Scientist: The target is a DP-EP family protein from Lacimicrobium, possibly a single domain of it: MTDTPQIEFKVTVDISVTPPVFTIYNQQGHIDNNPINVTENNTRIIYRLKDNNDGLKFIAPEVSDDPHGDITPSISEDGQTLTITDSDADNETICVRLVVIQANSPDTHYVSQDPQIRNRPPA

The starting binder is a nanobody: QVQLAESGGGLVQPGGSLRLSCSASGGNFRYYIMGWYRQAPGKQRELVASIYDFGGSITNYADSVKGRFTISRDNVEKRVYLEMNNLKPEDTAVYYCNARRVFTSYWGQGTQVTVSS

Backbone model:
């Protein structure tokens, strides 16, 4: 069985400010809010909420410029883990923005300001 | 573009039951938070119940309907239901189906529920 490329991040979300502030931490624990460049098909990108004192859960991310449906999200049962699979890098830029809600107040969507994923098709 | 159509409203005596149904067409139904709202004449529209089940299930109910109303959805048939039991005169309103994403919100035409002796 061949390896599926996988990248994991931790996410904090500060909803006490407007607009909300999403902070992305790489596996070394450093803040890395730059968009991810994905060069391999079927790359799995995993976001895990941390320091979540506000009852936040991921919901389906906002995806733009993905006309072929290359971005497939899945969300864990507890809403704390979002996995995004990028099946085919046929577009230079696909923008994925993270979205969370509070489970007991779902009328407000909190959306990341910056794109989190950027596809780069193979040359 | 999501189109919503409600059905199942009507006149019922206090203590009675009704089941509202909402059919959806278009869009990625499973990504939407689906909801039922109601509006009595001269009142603001209020959330009755909402449901999101992409991943774990998230449901919410207005305090006034907890224990009496149940929201559910069928993602294959693209339908949302509101089972209303032990209806009271204060439940009288037009009930609206809603499909919501971050930047978009779609509404049905509404269905009248009247609870009267």
């Amino acid at each position: 069985m061949t390896d599926t490329p996988q990248i994991e991040f931790k996410v904090t979300v500060d909803i006490s400010v407007t607009p909300p502030v999403f902070t992305i931490y790489n596996q070394q624990g450093h803040i890395d809010n730059n968009p991810i460049n994905v060069t391999e098909n079927n790359t799995r990108i995993i976001y895990r909420l941390k320091d979540n004192n506000d009852g936040l859960k991921f919901i389906a991310p906002e995806v733009s410029d993905d006309p072929h449906g290359d971005i497939t999200p899945s969300i864990s049962e507890d809403g704390q883990t979002l996995t995004i699979t990028d099946s085919d890098a046929d577009n230079e830029t696909i923008c994925v923005r993270l979205v969370v809600i509070q489970a007991n107040s779902p009328d407000t969507h909190y959306v990341s300001q910056d794109p989190q994923i950027r596809n780069r098709p193979p040359a | 573009q999501v189109q919503l159509a409600e059905s199942g409203g009507g006149l019922v005596q206090p203590g009675g039951s009704l089941r509202l149904s909402c059919s959806a067409s278009g869009g990625n139904f499973r990504y939407y938070i689906m909801g039922w709202y109601r509006q009595a004449p001269g009142k603001q529209r209020e959330l009755v119940a909402s449901i999101y089940d992409f991943g774990g299930s998230i449901t919410n109910y207005a305090d006034s309907v907890k224990g009496r109303f149940t929201i559910s959805r069928d993602n294959v048939e693209k339908r949302v239901y509101l089972e209303m039991n032990n209806l009271k005169p204060e439940d009288t309103a037009v009930y609206y189906c809603n499909a919501r994403r971050v930047f978009t919100s779609y509404w049905g035409q509404g269905t009248q529920v009247t609870v009267s002796s």

Where does it sit?

Colleague: Numbering each chain sequentially, its CDR1 and CDR2 cover the target's Lys57 to Ala60 and Pro73 to Ile75, while CDR3 reaches Glu62 and the loop around Asp107 and His109. None of these binders has been made or assayed, so structures and binding effects alike are predictions.

Scientist: What does Val102Thr in CDR3 do?

Colleague: It is predicted to strengthen binding. Valine packs against the target's Glu62, Val99, His109 and Val111. Threonine gives up Val99 but hydrogen-bonds to Glu62 and His109 through side chain and backbone. A hydroxyl on a similarly sized residue probably suits these polar neighbours. This becomes the working design.

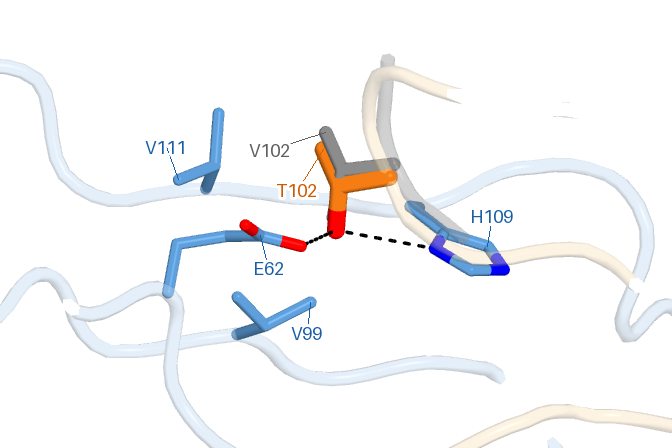
Val102Thr beside target Glu62, Val99, His109 and Val111, with the old side chain gray, the new one orange and target residues blue. Here and below, any dashes link polar atoms that lie close in one sampled model; a bond that most other predictions lack is treated as absent in the text.

Scientist: And Tyr31Phe/Phe54Leu, in CDR1 and CDR2?

Colleague: Predicted affinity is lower. Phe31 keeps tyrosine's contacts with the target's Ala60 and Pro73, but Leu54 retains only Ala60 and Ile75, losing Pro73 and Ser74. The smaller side chain may cover this patch less well, though neither mutation is isolated.

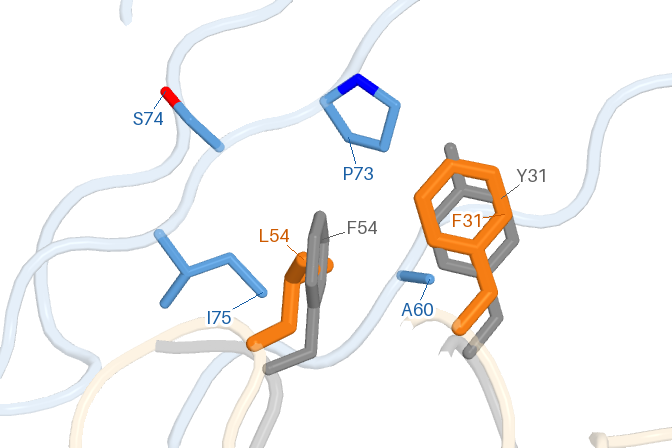
Tyr31Phe/Phe54Leu with target Ala60, Pro73, Ser74 and Ile75.

Scientist: What about Arg100Trp in CDR3?

Colleague: The modelled interaction gets much weaker. In the working design, arginine only grazes the target's Asp107 and His109, whereas tryptophan packs against both, so contacts don't explain the drop. Positive charge near Asp107 may matter.

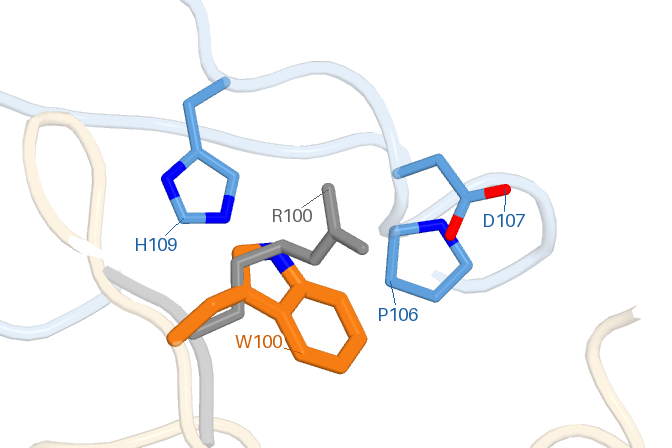
Arg100Trp with target Pro106, Asp107 and His109.

Scientist: How does Gly55Arg in CDR2 fare?

Colleague: It is predicted to weaken binding sharply. Glycine lies just at the edge of the target's Ile75, Ser76 and Glu77, and the arginine variant has no reliable placement. Perhaps the loop needs glycine's flexibility or small size.

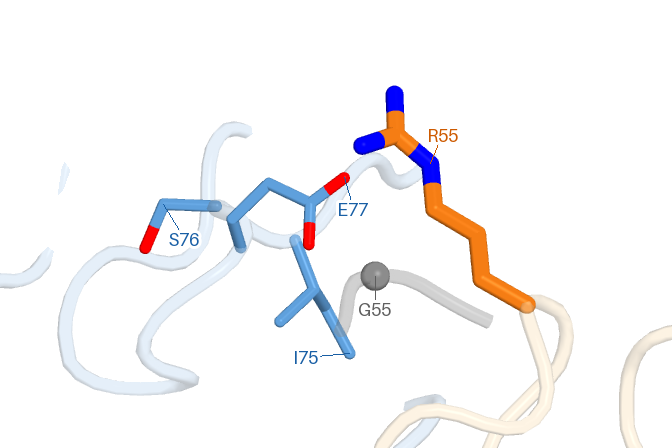
Gly55Arg laid onto the earlier design's pose, near target Ile75, Ser76 and Glu77.

Scientist: Back in CDR3, Arg101Leu?

Colleague: Predicted affinity is far lower. Arginine forms a salt bridge with the target's Glu62 and a hydrogen bond to the Pro61 backbone. Leucine's side chain can make neither, which may be why the complex becomes uncertain.

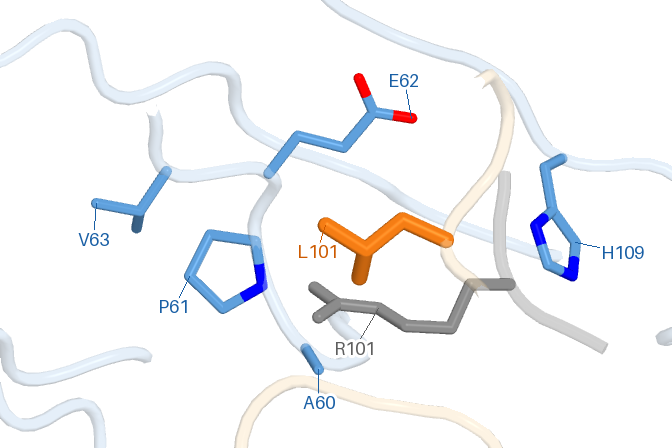
Arg101Leu with target Ala60, Pro61 and Glu62.

Scientist: What happens with Phe54Trp/Ile58Val in CDR2?

Colleague: The modelled interaction weakens greatly. Phe54 rests on the target's Ala60 and Pro73 to Ile75, and Ile58 on Lys57 and Ala103. The variant has no dependable pose, so crowding by tryptophan and lost reach with valine are both only possibilities.

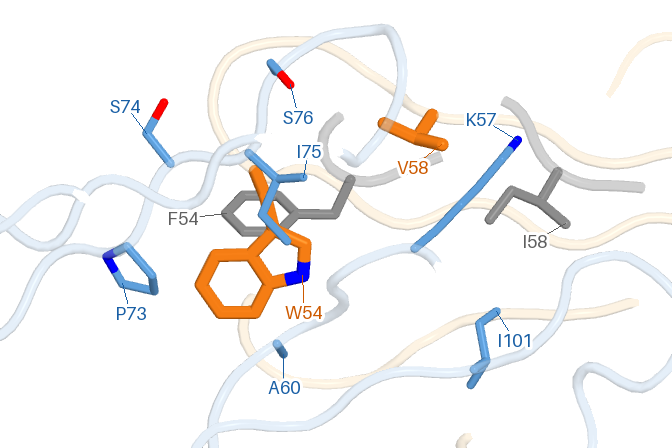
Phe54Trp/Ile58Val with target Lys57, Ala60, Pro73, Ser74 and Ile75.

Scientist: And Tyr52Pro, in the same loop?

Colleague: That is predicted to weaken binding severely. Tyrosine lies against the target's Ile59 and hydrogen-bonds to the Ala60 backbone. Proline lacks the aromatic ring and hydroxyl and may distort the loop; no convincing arrangement emerges.

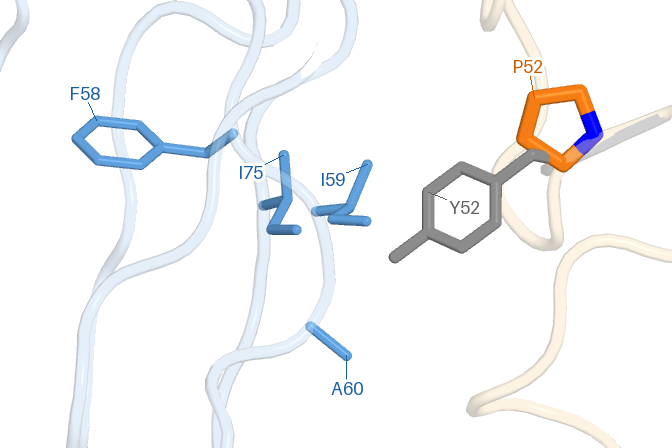
Tyr52Pro laid onto the earlier design's pose, near target Phe58, Ile59 and Ala60.

Scientist: What does Arg101Phe give?

Colleague: Much lower predicted affinity. As with leucine, the binder's placement is uncertain. Both hydrophobic replacements remove the charge facing the target's Glu62 and the donor to Pro61, suggesting that bulk cannot substitute for polar pairing.

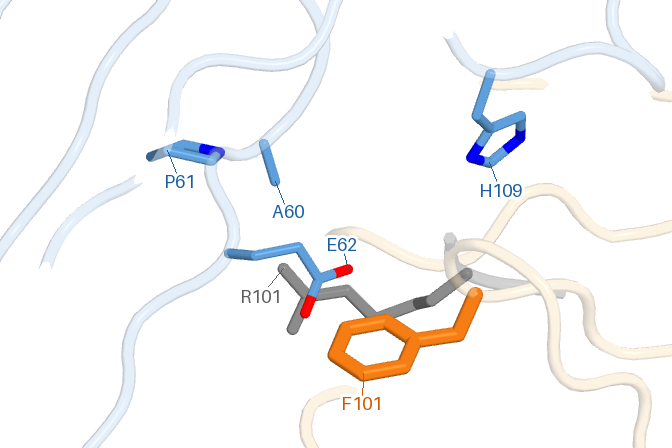
Arg101Phe laid onto the earlier design's pose, near target Pro61, Glu62 and His109.

Scientist: How about Gly56Leu in CDR2?

Colleague: The modelled interaction gets stronger. Glycine makes a backbone hydrogen bond with the target's Glu77; leucine instead packs against Lys57 and Gly79. Binder Ile58 loses Lys57 and Ile33 loses His109, but the new nonpolar contact apparently compensates. Leu56 joins Thr102 in the working design.

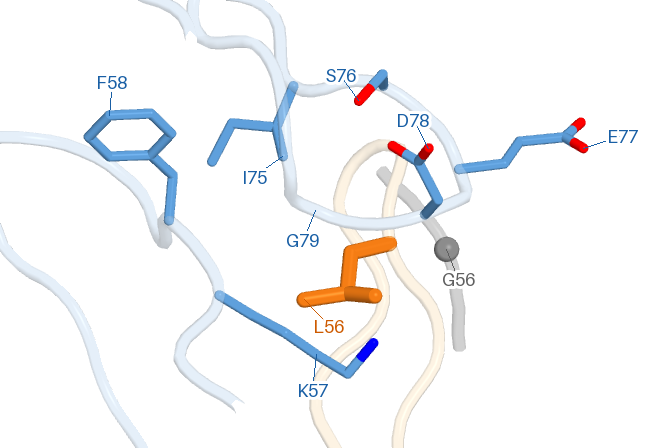
Gly56Leu with target Lys57, Glu77 and Gly79.

Scientist: And Phe103His in CDR3?

Colleague: Predicted affinity falls. Phenylalanine lies against the target's Glu62 and Val111, while histidine merely brushes Val111. The smaller, more polar ring probably covers that surface poorly, despite added contacts from binder Ile33 and Arg100.

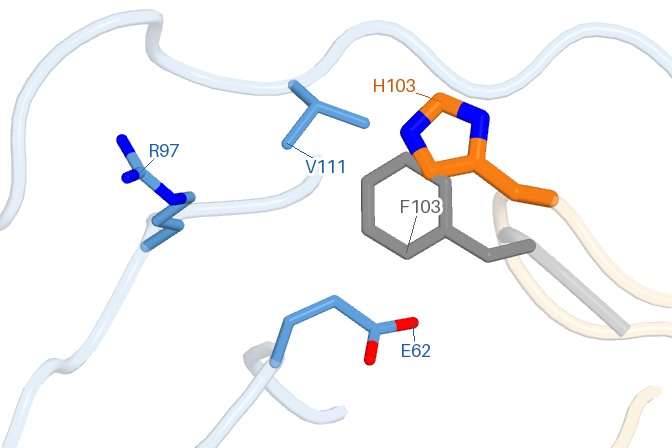
Phe103His with target Glu62, Arg97 and Val111.

Scientist: What of Ile33Val/Phe103Glu, in CDR1 and CDR3?

Colleague: The pair is predicted to weaken binding. Valine loosens isoleucine's contact with the target's Pro106, and Glu103 finds no lasting partner. Binder Arg101 also loses its salt bridge to Glu62. Repulsion between the glutamates could contribute, but the mutations' effects can't be separated.

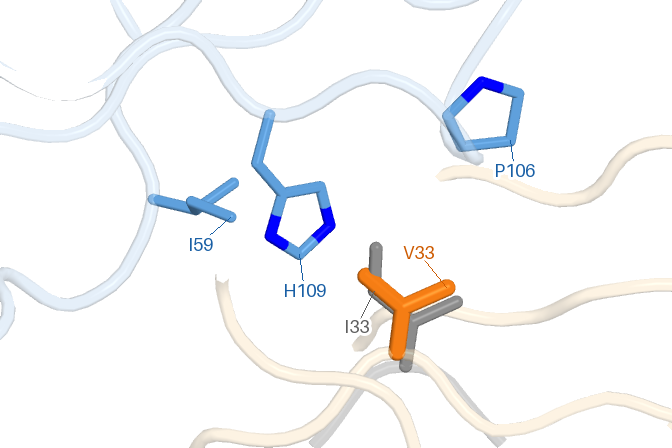
Ile33Val, from this pair, with target Ile59, Pro106 and His109.

Scientist: And Phe103Leu?

Colleague: The modelled interaction is much weaker. Leucine holds neither of phenylalanine's contacts, with target Glu62 and Val111. Hydrophobicity alone seems insufficient; the broad, flat ring probably matters.

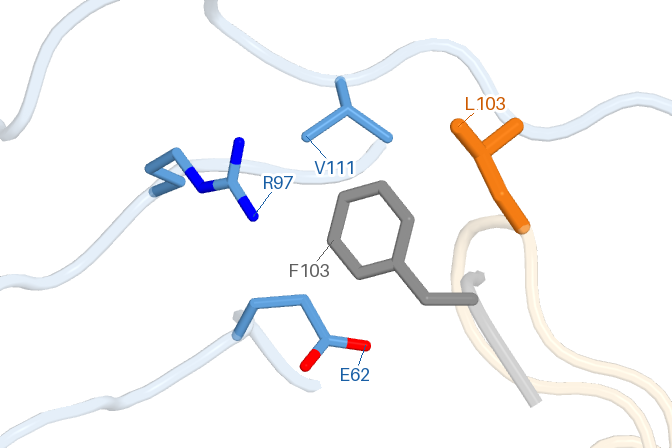
Phe103Leu with target Glu62, Arg97 and Val111.

Scientist: What about Ile33Lys/Ser50Asn, in CDR1 and CDR2?

Colleague: Predicted affinity drops steeply. Lys33 trades packing on the target's Pro106 for a salt bridge with Asp107. Ser50 grazes Pro106, but asparagine makes no stable contact, and binder Ile58 and Asn60 lose target Ala103. A new salt bridge evidently doesn't guarantee a gain.

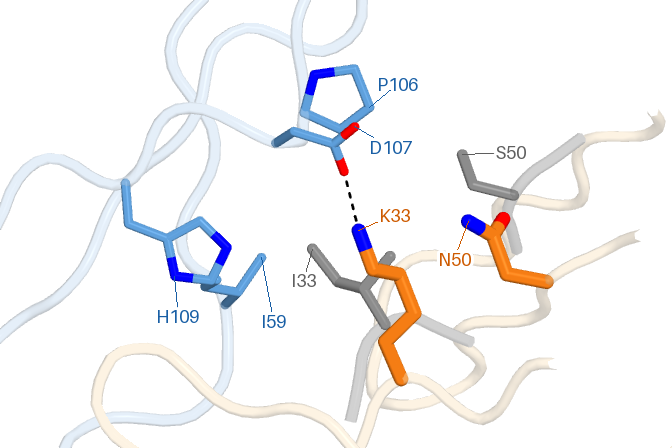
Ile33Lys/Ser50Asn with target Ile59, Pro106, Asp107 and His109.

Scientist: How does Tyr31Glu/Leu56Lys do?

Colleague: It is predicted to weaken binding greatly, leaving the pose in doubt. Tyr31 packs on the target's Ala60 and Pro73, and Leu56 on Lys57 and Gly79. Charge could be unwelcome in either place, one being nonpolar and the other already positive.

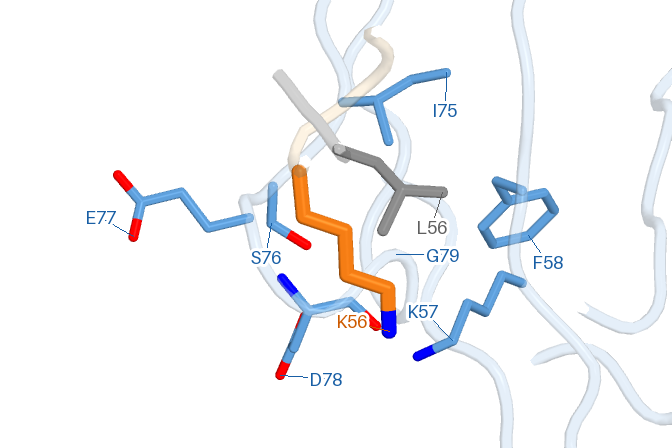
Leu56Lys, from this pair, laid onto the earlier design's pose near target Lys57, Glu77 and Gly79.

Scientist: And Ile33Phe/Ser50Arg?

Colleague: Predicted affinity is higher. Phe33 extends packing from the target's Pro106 to Ile59 and His109. Arg50 goes beyond serine's light touch, lying along Pro106 and forming a salt bridge with Asp107. Binder Arg100 engages more closely, although framework Asn60 loses contacts. Broader packing and charge pairing plausibly work together, but neither is isolated. Both mutations enter the working design.

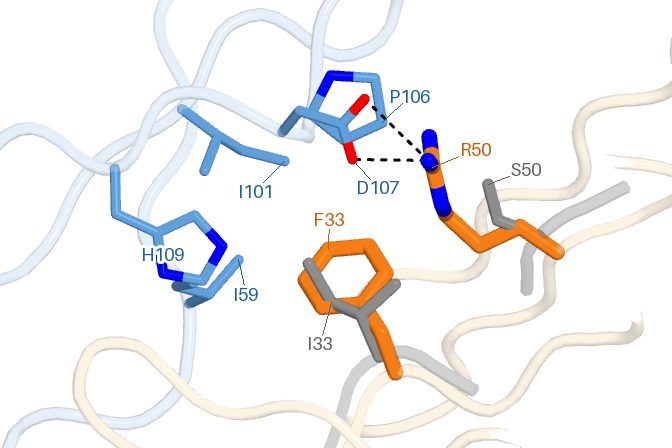
Ile33Phe/Ser50Arg with target Ile59, Pro106, Asp107 and His109.

Scientist: What does Tyr31Asp/Phe103Thr do?

Colleague: The modelled interaction gets far weaker. Asp31 loses the target's Pro73 and scarcely reaches Ala60, while Thr103 loses Glu62 and Val111. Both replace rings with short polar side chains, so lost packing at either site could be responsible.

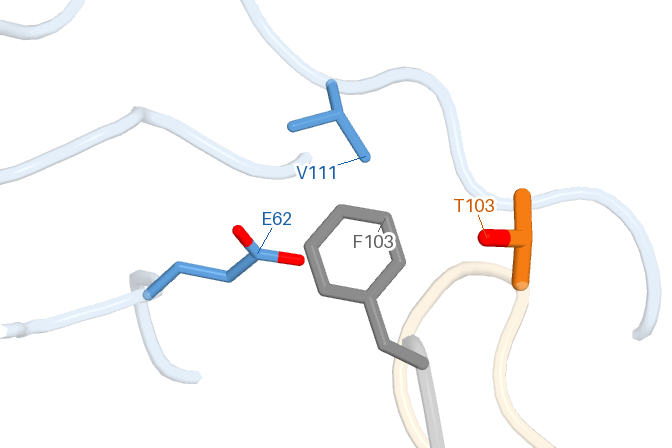
Phe103Thr, from this pair, with target Glu62 and Val111.

Scientist: Which design comes out best overall?

Colleague: The one carrying Ile33Phe/Ser50Arg/Gly56Leu/Val102Thr. Its predicted affinity is far higher than the starting binder's, and its interface is confidently modelled.

Its sequence is: QVQLAESGGGLVQPGGSLRLSCSASGGNFRYYFMGWYRQAPGKQRELVARIYDFGLSITNYADSVKGRFTISRDNVEKRVYLEMNNLKPEDTAVYYCNARRTFTSYWGQGTQVTVSS

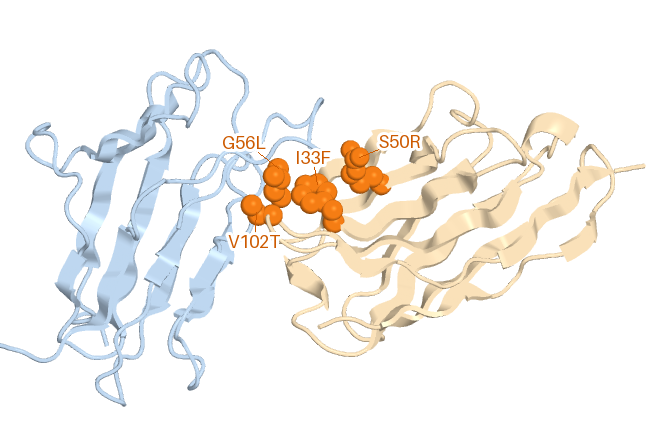
The final complex, with the target pale blue, the binder pale orange and side chains that differ from the start as orange spheres.

Scientist: So what does this target want from a binder?

Colleague: The predictions favor aromatic rings over its nonpolar patches: binder Tyr31 and Phe54 on Ala60 and Pro73, Tyr52 and Phe33 on Ile59, and Phe103 by Val111. They favor positive charge at its acidic residues, with binder Arg101 facing Glu62, and Arg50 and Arg100 facing Asp107. Binder position 102 suits a small hydrogen-bonding side chain between the target's Glu62 and His109, and position 56 suits leucine against its Lys57.

They disfavor hydrophobic replacements for binder Arg100 or Arg101, smaller residues at 103, proline at 52 and arginine at 55. Acidic residues at 31 and replacements for Phe54 also look unfavorable, though that evidence, like the support for Phe33 and Arg50, comes only from paired mutations.